Designing a minibinder against an AraC-type DNA-binding protein

A tryptophan, with its broad, flat ring, sits near the end of a leucine-rich helix in our target, an AraC-type DNA-binding protein from Methylobacterium. The sequence used here may be just one domain of it, and the binder is a helical, 70-residue miniprotein. No assay is involved: every structure and outcome below comes from computer prediction.

Target sequence: MALDQLAVELRQGAPGGALMAYHLAQIMLLQVLRLWLASERPAGWLGALADPRLTRALGALHAEPARRWSLAELAGRAGMSRTTFADRFRAVVGQPPLAYLAGWRMQLAADRLRRSNEGVADIAYAVGYESETAFRTAFRRRMRCTPMQYRRRMAALLLHRTLR

Starting binder: SEEDREFKKRVYTLGSLLFYAIQLVKAAKEYAEAVENGESEEEIQRLKAEVEEIAAIAKEYAEVIEELKQ

Backbone model:
Amino acid sequence: MALDQLAVELRQGAPGGALMAYHLAQIMLLQVLRLWLASERPAGWLGALADPRLTRALGALHAEPARRWSLAELAGRAGMSRTTFADRFRAVVGQPPLAYLAGWRMQLAADRLRRSNEGVADIAYAVGYESETAFRTAFRRRMRCTPMQYRRRMAALLLHRTLR
Amino acid sequence: SEEDREFKKRVYTLGSLLFYAIQLVKAAKEYAEAVENGESEEEIQRLKAEVEEIAAIAKEYAEVIEELKQ
């Protein structure tokens, strides 16, 4: 998959590597589109790709996960009414916009737990929670373990893969 | 139903992979342009790190997709 070659290019730092990474990213996007075309319900998210307004709202959500987004603000970014945006987002993405944001925040938190030694409180604030307690509750509900248990589990899995 | 839950998981995973693929193209383009334009070494390294982070996330979703095919 082009993604593996992209990682090699970034690691090597060879001349022209940045341009190669860009072209490999484009190939990777095409490979992902082919996976979606093979899915049982490709029409839904193909409509989102053809609708730059939904793409703008998704981009905003992912770029500013800590922002206190409202449905009205996201709809505004998409240039849609609140009702139209909510219906279209759910039809294409498969869940309501603010539920998607919650999942995205948890995914970002999980990624940070795996890739850094940041404290749990710092991660909670970085992904948009007002308190560590609220973050821990949401994380435990979604991930079925505490943030620190998750970190230890992922570290153990990585060590297992790098050792015999 | 179990079938509906599994279908929603596949759609979410594929949707997330698509989103990160789009972000990867955007980040890699900015990185390549920064190198071409001779921006500061600090900015170039920041952009490179962003590409690396997005690629790693995309790889995780791609691996989930492979597991779901089983």

Each variant adds mutations to the running best, initially the starting binder, and is compared with it.

1. What does L17->Y do in the binder's second helix? Predicted affinity falls. Leucine rests against the target's V32, and the larger tyrosine reaches M28 as well. But the binder shifts, and its Y61 loses a hydrogen bond to the target's Q107, which may outweigh the added packing.

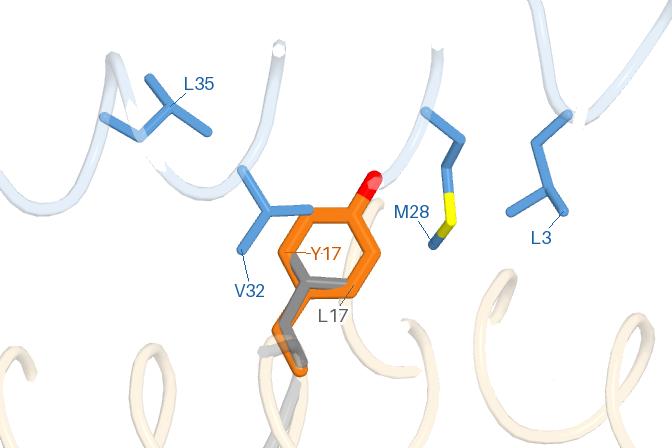
L17->Y near target L3, M28, V32 and L35, with the old side chain in gray, the new one in orange and target residues in blue. Dashes in these pictures mark polar contacts in a single prediction; the text goes by what most predictions agree on, which may be fewer bonds.

2. How does A32->V fare, farther along that helix? The prediction is essentially unchanged. Alanine touches the target's A18, while valine extends to L19 and Y22. The extra hydrophobic contact brings no evident gain, so the starting binder stays.

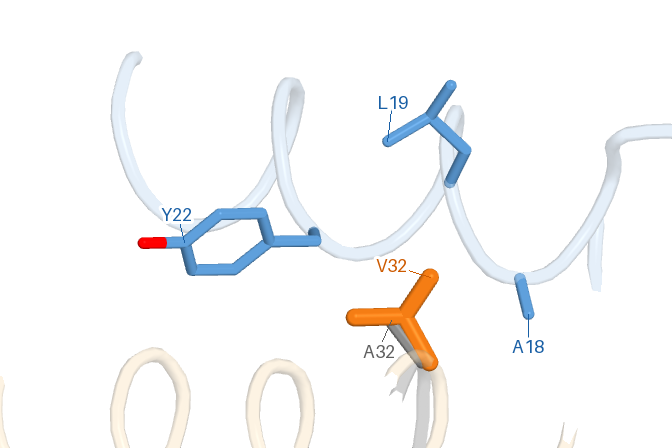
A32->V beside target A18, L19 and Y22.

3. What happens when L14->P and L17->Y come together? Predicted affinity rises sharply, making this the running best. Proline keeps leucine's contact with the target's W36, and tyrosine spreads from V32 to M28 and L35. The binder resettles, giving up contacts with target Y100 and H62 but engaging through its first helix: F7 meets target Y150 and R153, and D4 forms a salt bridge with R153. Proline suits the start of a helix and may encourage this placement. Tyrosine alone was unfavorable, but proline is never tried alone, so the gain belongs to the pair.

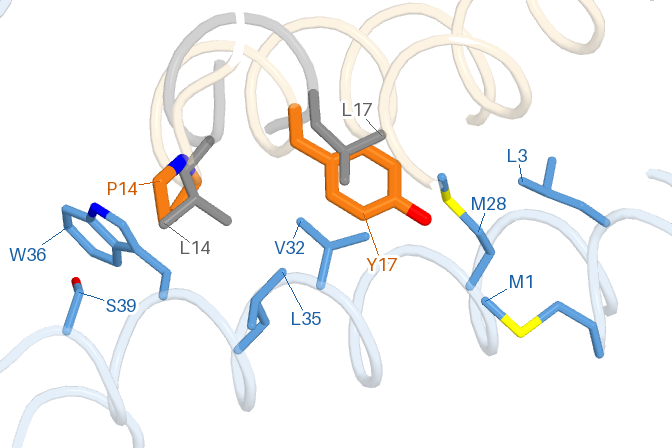
L14->P and L17->Y with target residues including M28, V32, L35 and W36.

4. What about V11->M, in the binder's first helix? This variant comes out far behind in the prediction. Valine nestles against the target's Y150 and M154. Methionine trades M154 for M143 and gains a backbone hydrogen bond to Q107, while binder S16 and F19 both lose hold of Q107. The longer side chain seems to disturb a close fit.

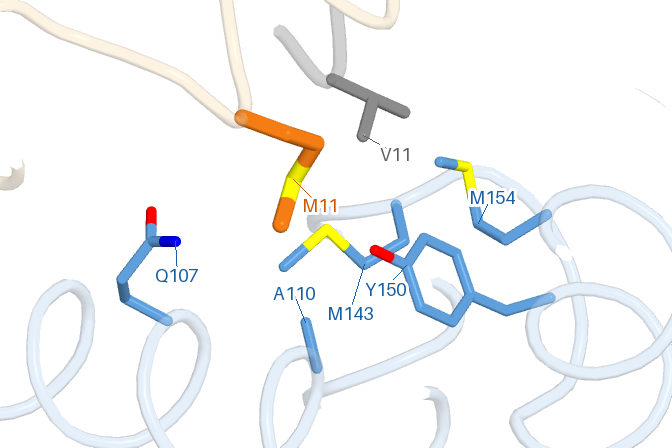
V11->M among target Q107, M143, Y150 and M154.

5. How does P14->F play out at the start of the second helix? Predicted affinity drops steeply. Phenylalanine keeps the target's W36 and adds L35, but the binder moves, and its D4 and F7 lose their contacts around target R153 and Y150. Leucine, proline and phenylalanine all reach W36, so proline's value probably lies in how it positions the helices.

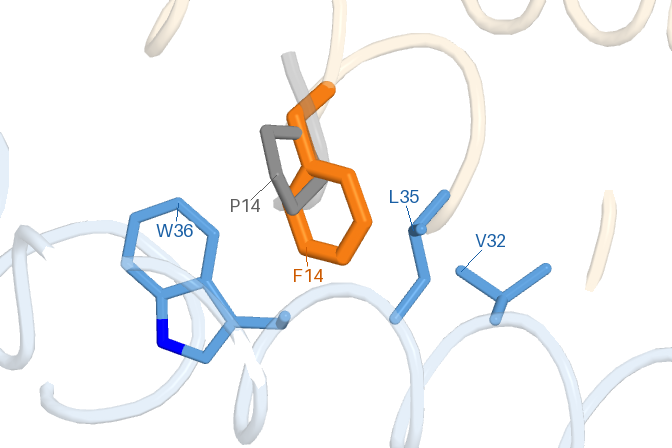
P14->F beside target V32, L35 and W36.

6. What follows from F19->E, in the second helix? The variant falls behind in the prediction. Phenylalanine lies across the target's W104, Q107, L108 and D111. Glutamate keeps W104 and hydrogen-bonds to H62 and Y100 instead, while binder I22 loses its packing on target H62 and W104. The new polar bonds apparently cannot replace the ring's broad contact.

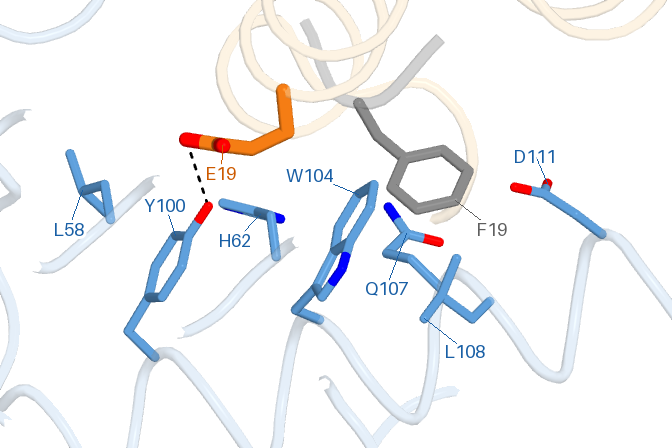
F19->E with target residues including H62, Y100, W104, Q107, L108 and D111.

7. What do Y20->F and E63->K do together? Predicted affinity goes down. Phenylalanine still touches the target's D111 but lacks the hydroxyl that hydrogen-bonded to it. In the third helix, lysine gives up glutamate's salt bridge with target R161 and finds no lasting partner. Either loss could be responsible.

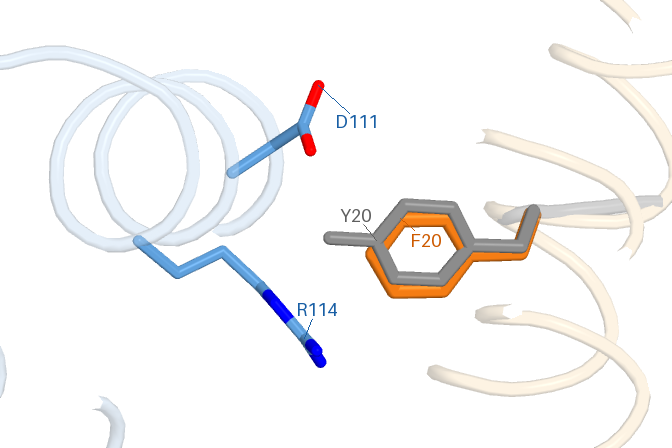
Y20->F beside target D111 and R114.

8. How does V25->M compare, midway along the second helix? It comes out about level in the prediction. Valine contacts the target's A25, Q26 and L29; methionine exchanges A25 for Y22, and binder L24 also slips off A25. This looks like an even trade, and valine stays.

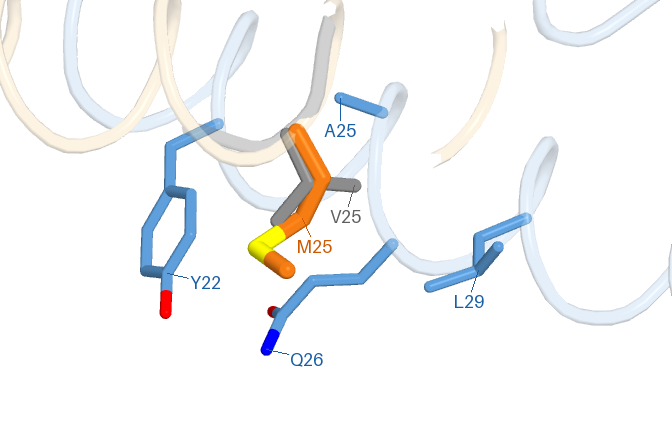
V25->M among target Y22, A25, Q26 and L29.

9. What comes of G15->E, next to the binder's proline? Predicted affinity rises, and this variant becomes the running best. Glycine only grazes the target's W36, whereas glutamate lies against it. No salt bridge appears, so the benefit may come from the side chain's carbons covering the ring, or from replacing flexible glycine with a better helix former.

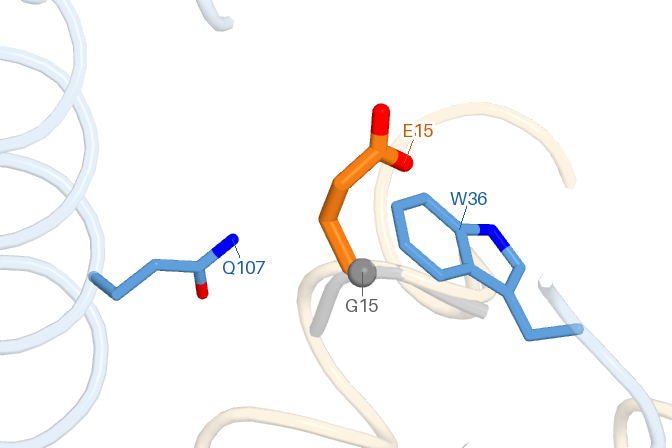
G15->E with target W36 and Q107.

10. Where does F19->A leave the design? It ends up behind in the prediction. Alanine touches the target's H62 and W104 but gives up phenylalanine's contacts with Q107, L108 and D111, and the first helix's contacts rearrange. With both a charged and a small replacement trailing, this patch seems to prefer a large hydrophobic group.

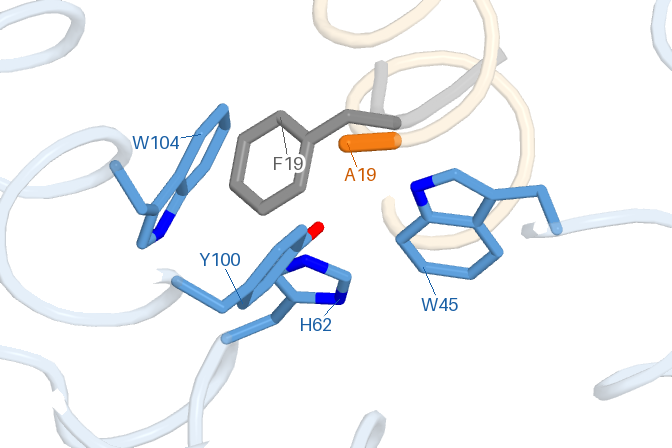
F19->A near target W45, H62, Y100 and W104.

11. What is the effect of Q23->K, one turn along? Predicted affinity declines. Glutamine merely brushes the target's W104 and L108. Lysine makes a salt bridge with target D111 but also brings its positive charge close to R115, and binder P14 loses contact with W36. Repulsion from the arginine may cancel what the bridge offers.

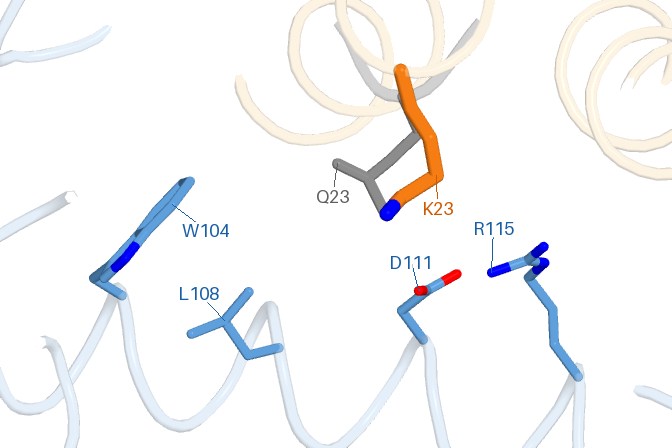
Q23->K near target W104, L108, D111 and R115.

12. How does the first helix respond to F7->V? The variant lands far behind in the prediction. Phenylalanine spans the target's Y150, R153, M154 and L157, while valine reaches only Y150. Binder E3 and R10 also lose their hydrogen bonds to target R153 and M143. The large ring appears to anchor this helix.

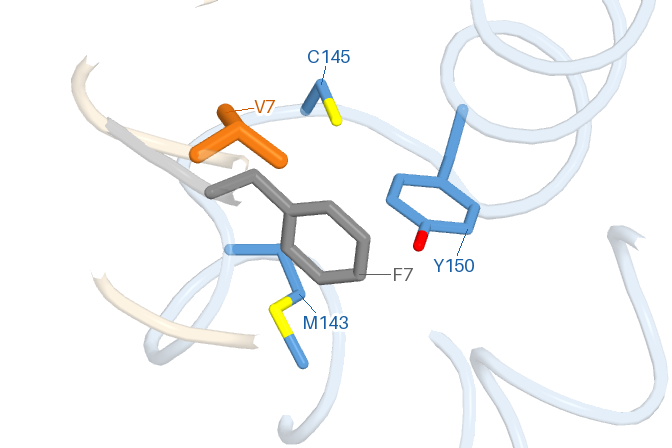
F7->V with target M143, C145 and Y150.

13. What about V25->L with V51->M? Predicted affinity holds roughly steady. Leucine swaps the target's L29 for Y22, and methionine, in the third helix, keeps target L10 and adds A21. Binder D4 loses its salt bridge and L24 its contact with target A25. Gains and losses may balance, and neither mutation is kept.

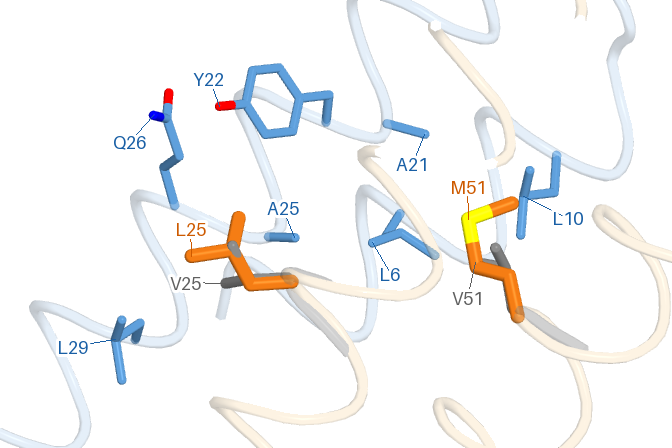
V25->L and V51->M among target L6, L10, A21, Y22, A25, Q26 and L29.

14. How do E53->Q and A58->L fare in the third helix? Predicted affinity falls a long way. Neutral glutamine loses glutamate's salt bridge with the target's R115 and hardly reaches it. Leucine keeps alanine's contact with target L3 and adds M28, while binder R10 lets go of target M143 and R144. The lost charge, the added bulk or both could be to blame.

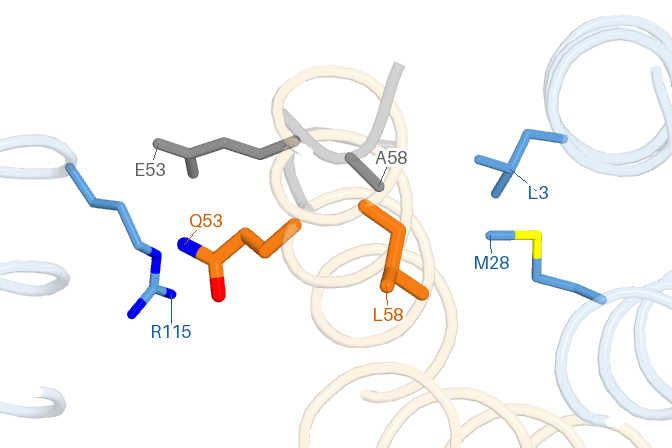
A58->L and E53->Q with target L3, M28 and R115.

15. What do Y31->W and A62->V change? The prediction hardly moves. Tyrosine touches the target's A18, and tryptophan also covers L10, G17 and A21. Position 62 stays at the fringe, skimming target L3 instead of M1. The contacts don't explain why wider coverage gains nothing, and the running best stands.

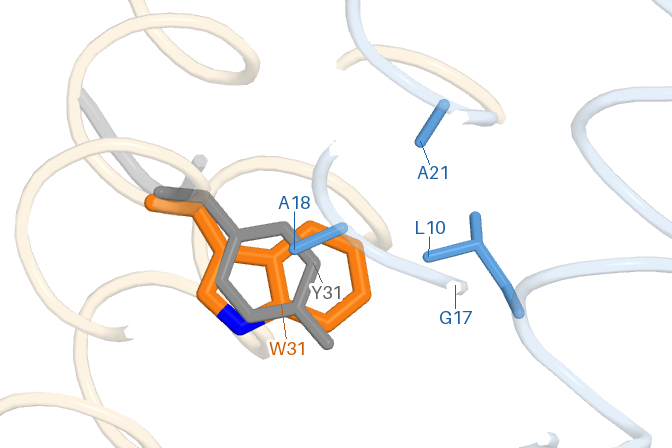
Y31->W among target L10, G17, A18 and A21.

16. What does R10->K do in the first helix? Predicted affinity stays about the same. Arginine hydrogen-bonds to the backbone of the target's M143 and leans on R144, while lysine scarcely reaches either. Binder D4's salt bridge with target R153 also disappears. These links seem dispensable, though arginine is retained.

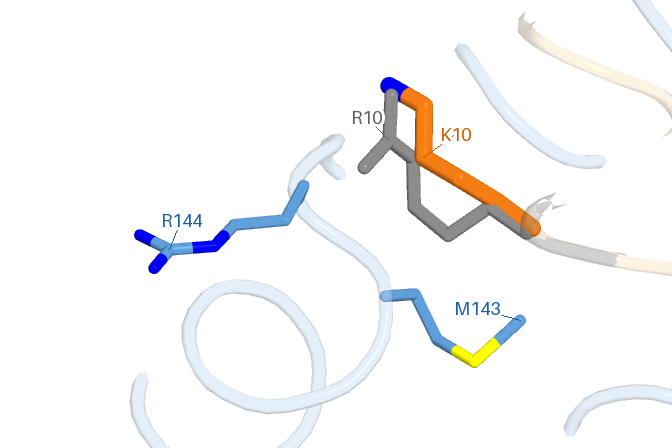
R10->K beside target M143 and R144.

The overall best is variant 9, carrying L14->P, G15->E and L17->Y. It comes out far ahead of the starting binder in the prediction, with a confidently modelled interface.

Final binder: SEEDREFKKRVYTPESYLFYAIQLVKAAKEYAEAVENGESEEEIQRLKAEVEEIAAIAKEYAEVIEELKQ

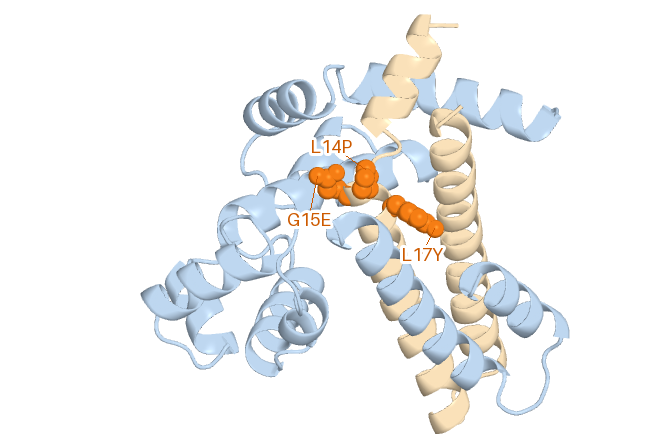
The final complex, with the target in pale blue, the binder in pale orange and side chains that differ from the start as orange spheres.

So what does this target want? The predictions favor a binder whose first helix sets a large ring, F7, and a compact hydrophobic residue, V11, against the target's Y150 and M154. At the start of the second helix, they favor proline at 14 and glutamate over glycine at 15, both against the target's W36. Y17 lies on target M28 and V32, but has support only alongside the proline. Binder F19 supplies the broad hydrophobic surface preferred around target W104 and L108.

Polar partners also seem worth keeping: the hydroxyl of binder Y20 for target D111, and binder E53 and E63 for target R115 and R161. That evidence is weaker, since each was changed only as part of a pair.

The predictions argue against shrinking binder positions 7 or 19, putting glutamate at 19, lengthening 11 to methionine, placing phenylalanine at 14, or bringing a lysine near the target's R115. Larger hydrophobic residues at binder positions 25, 31, 32 and 51 are tolerated in the variants tried, but bring no predicted gain.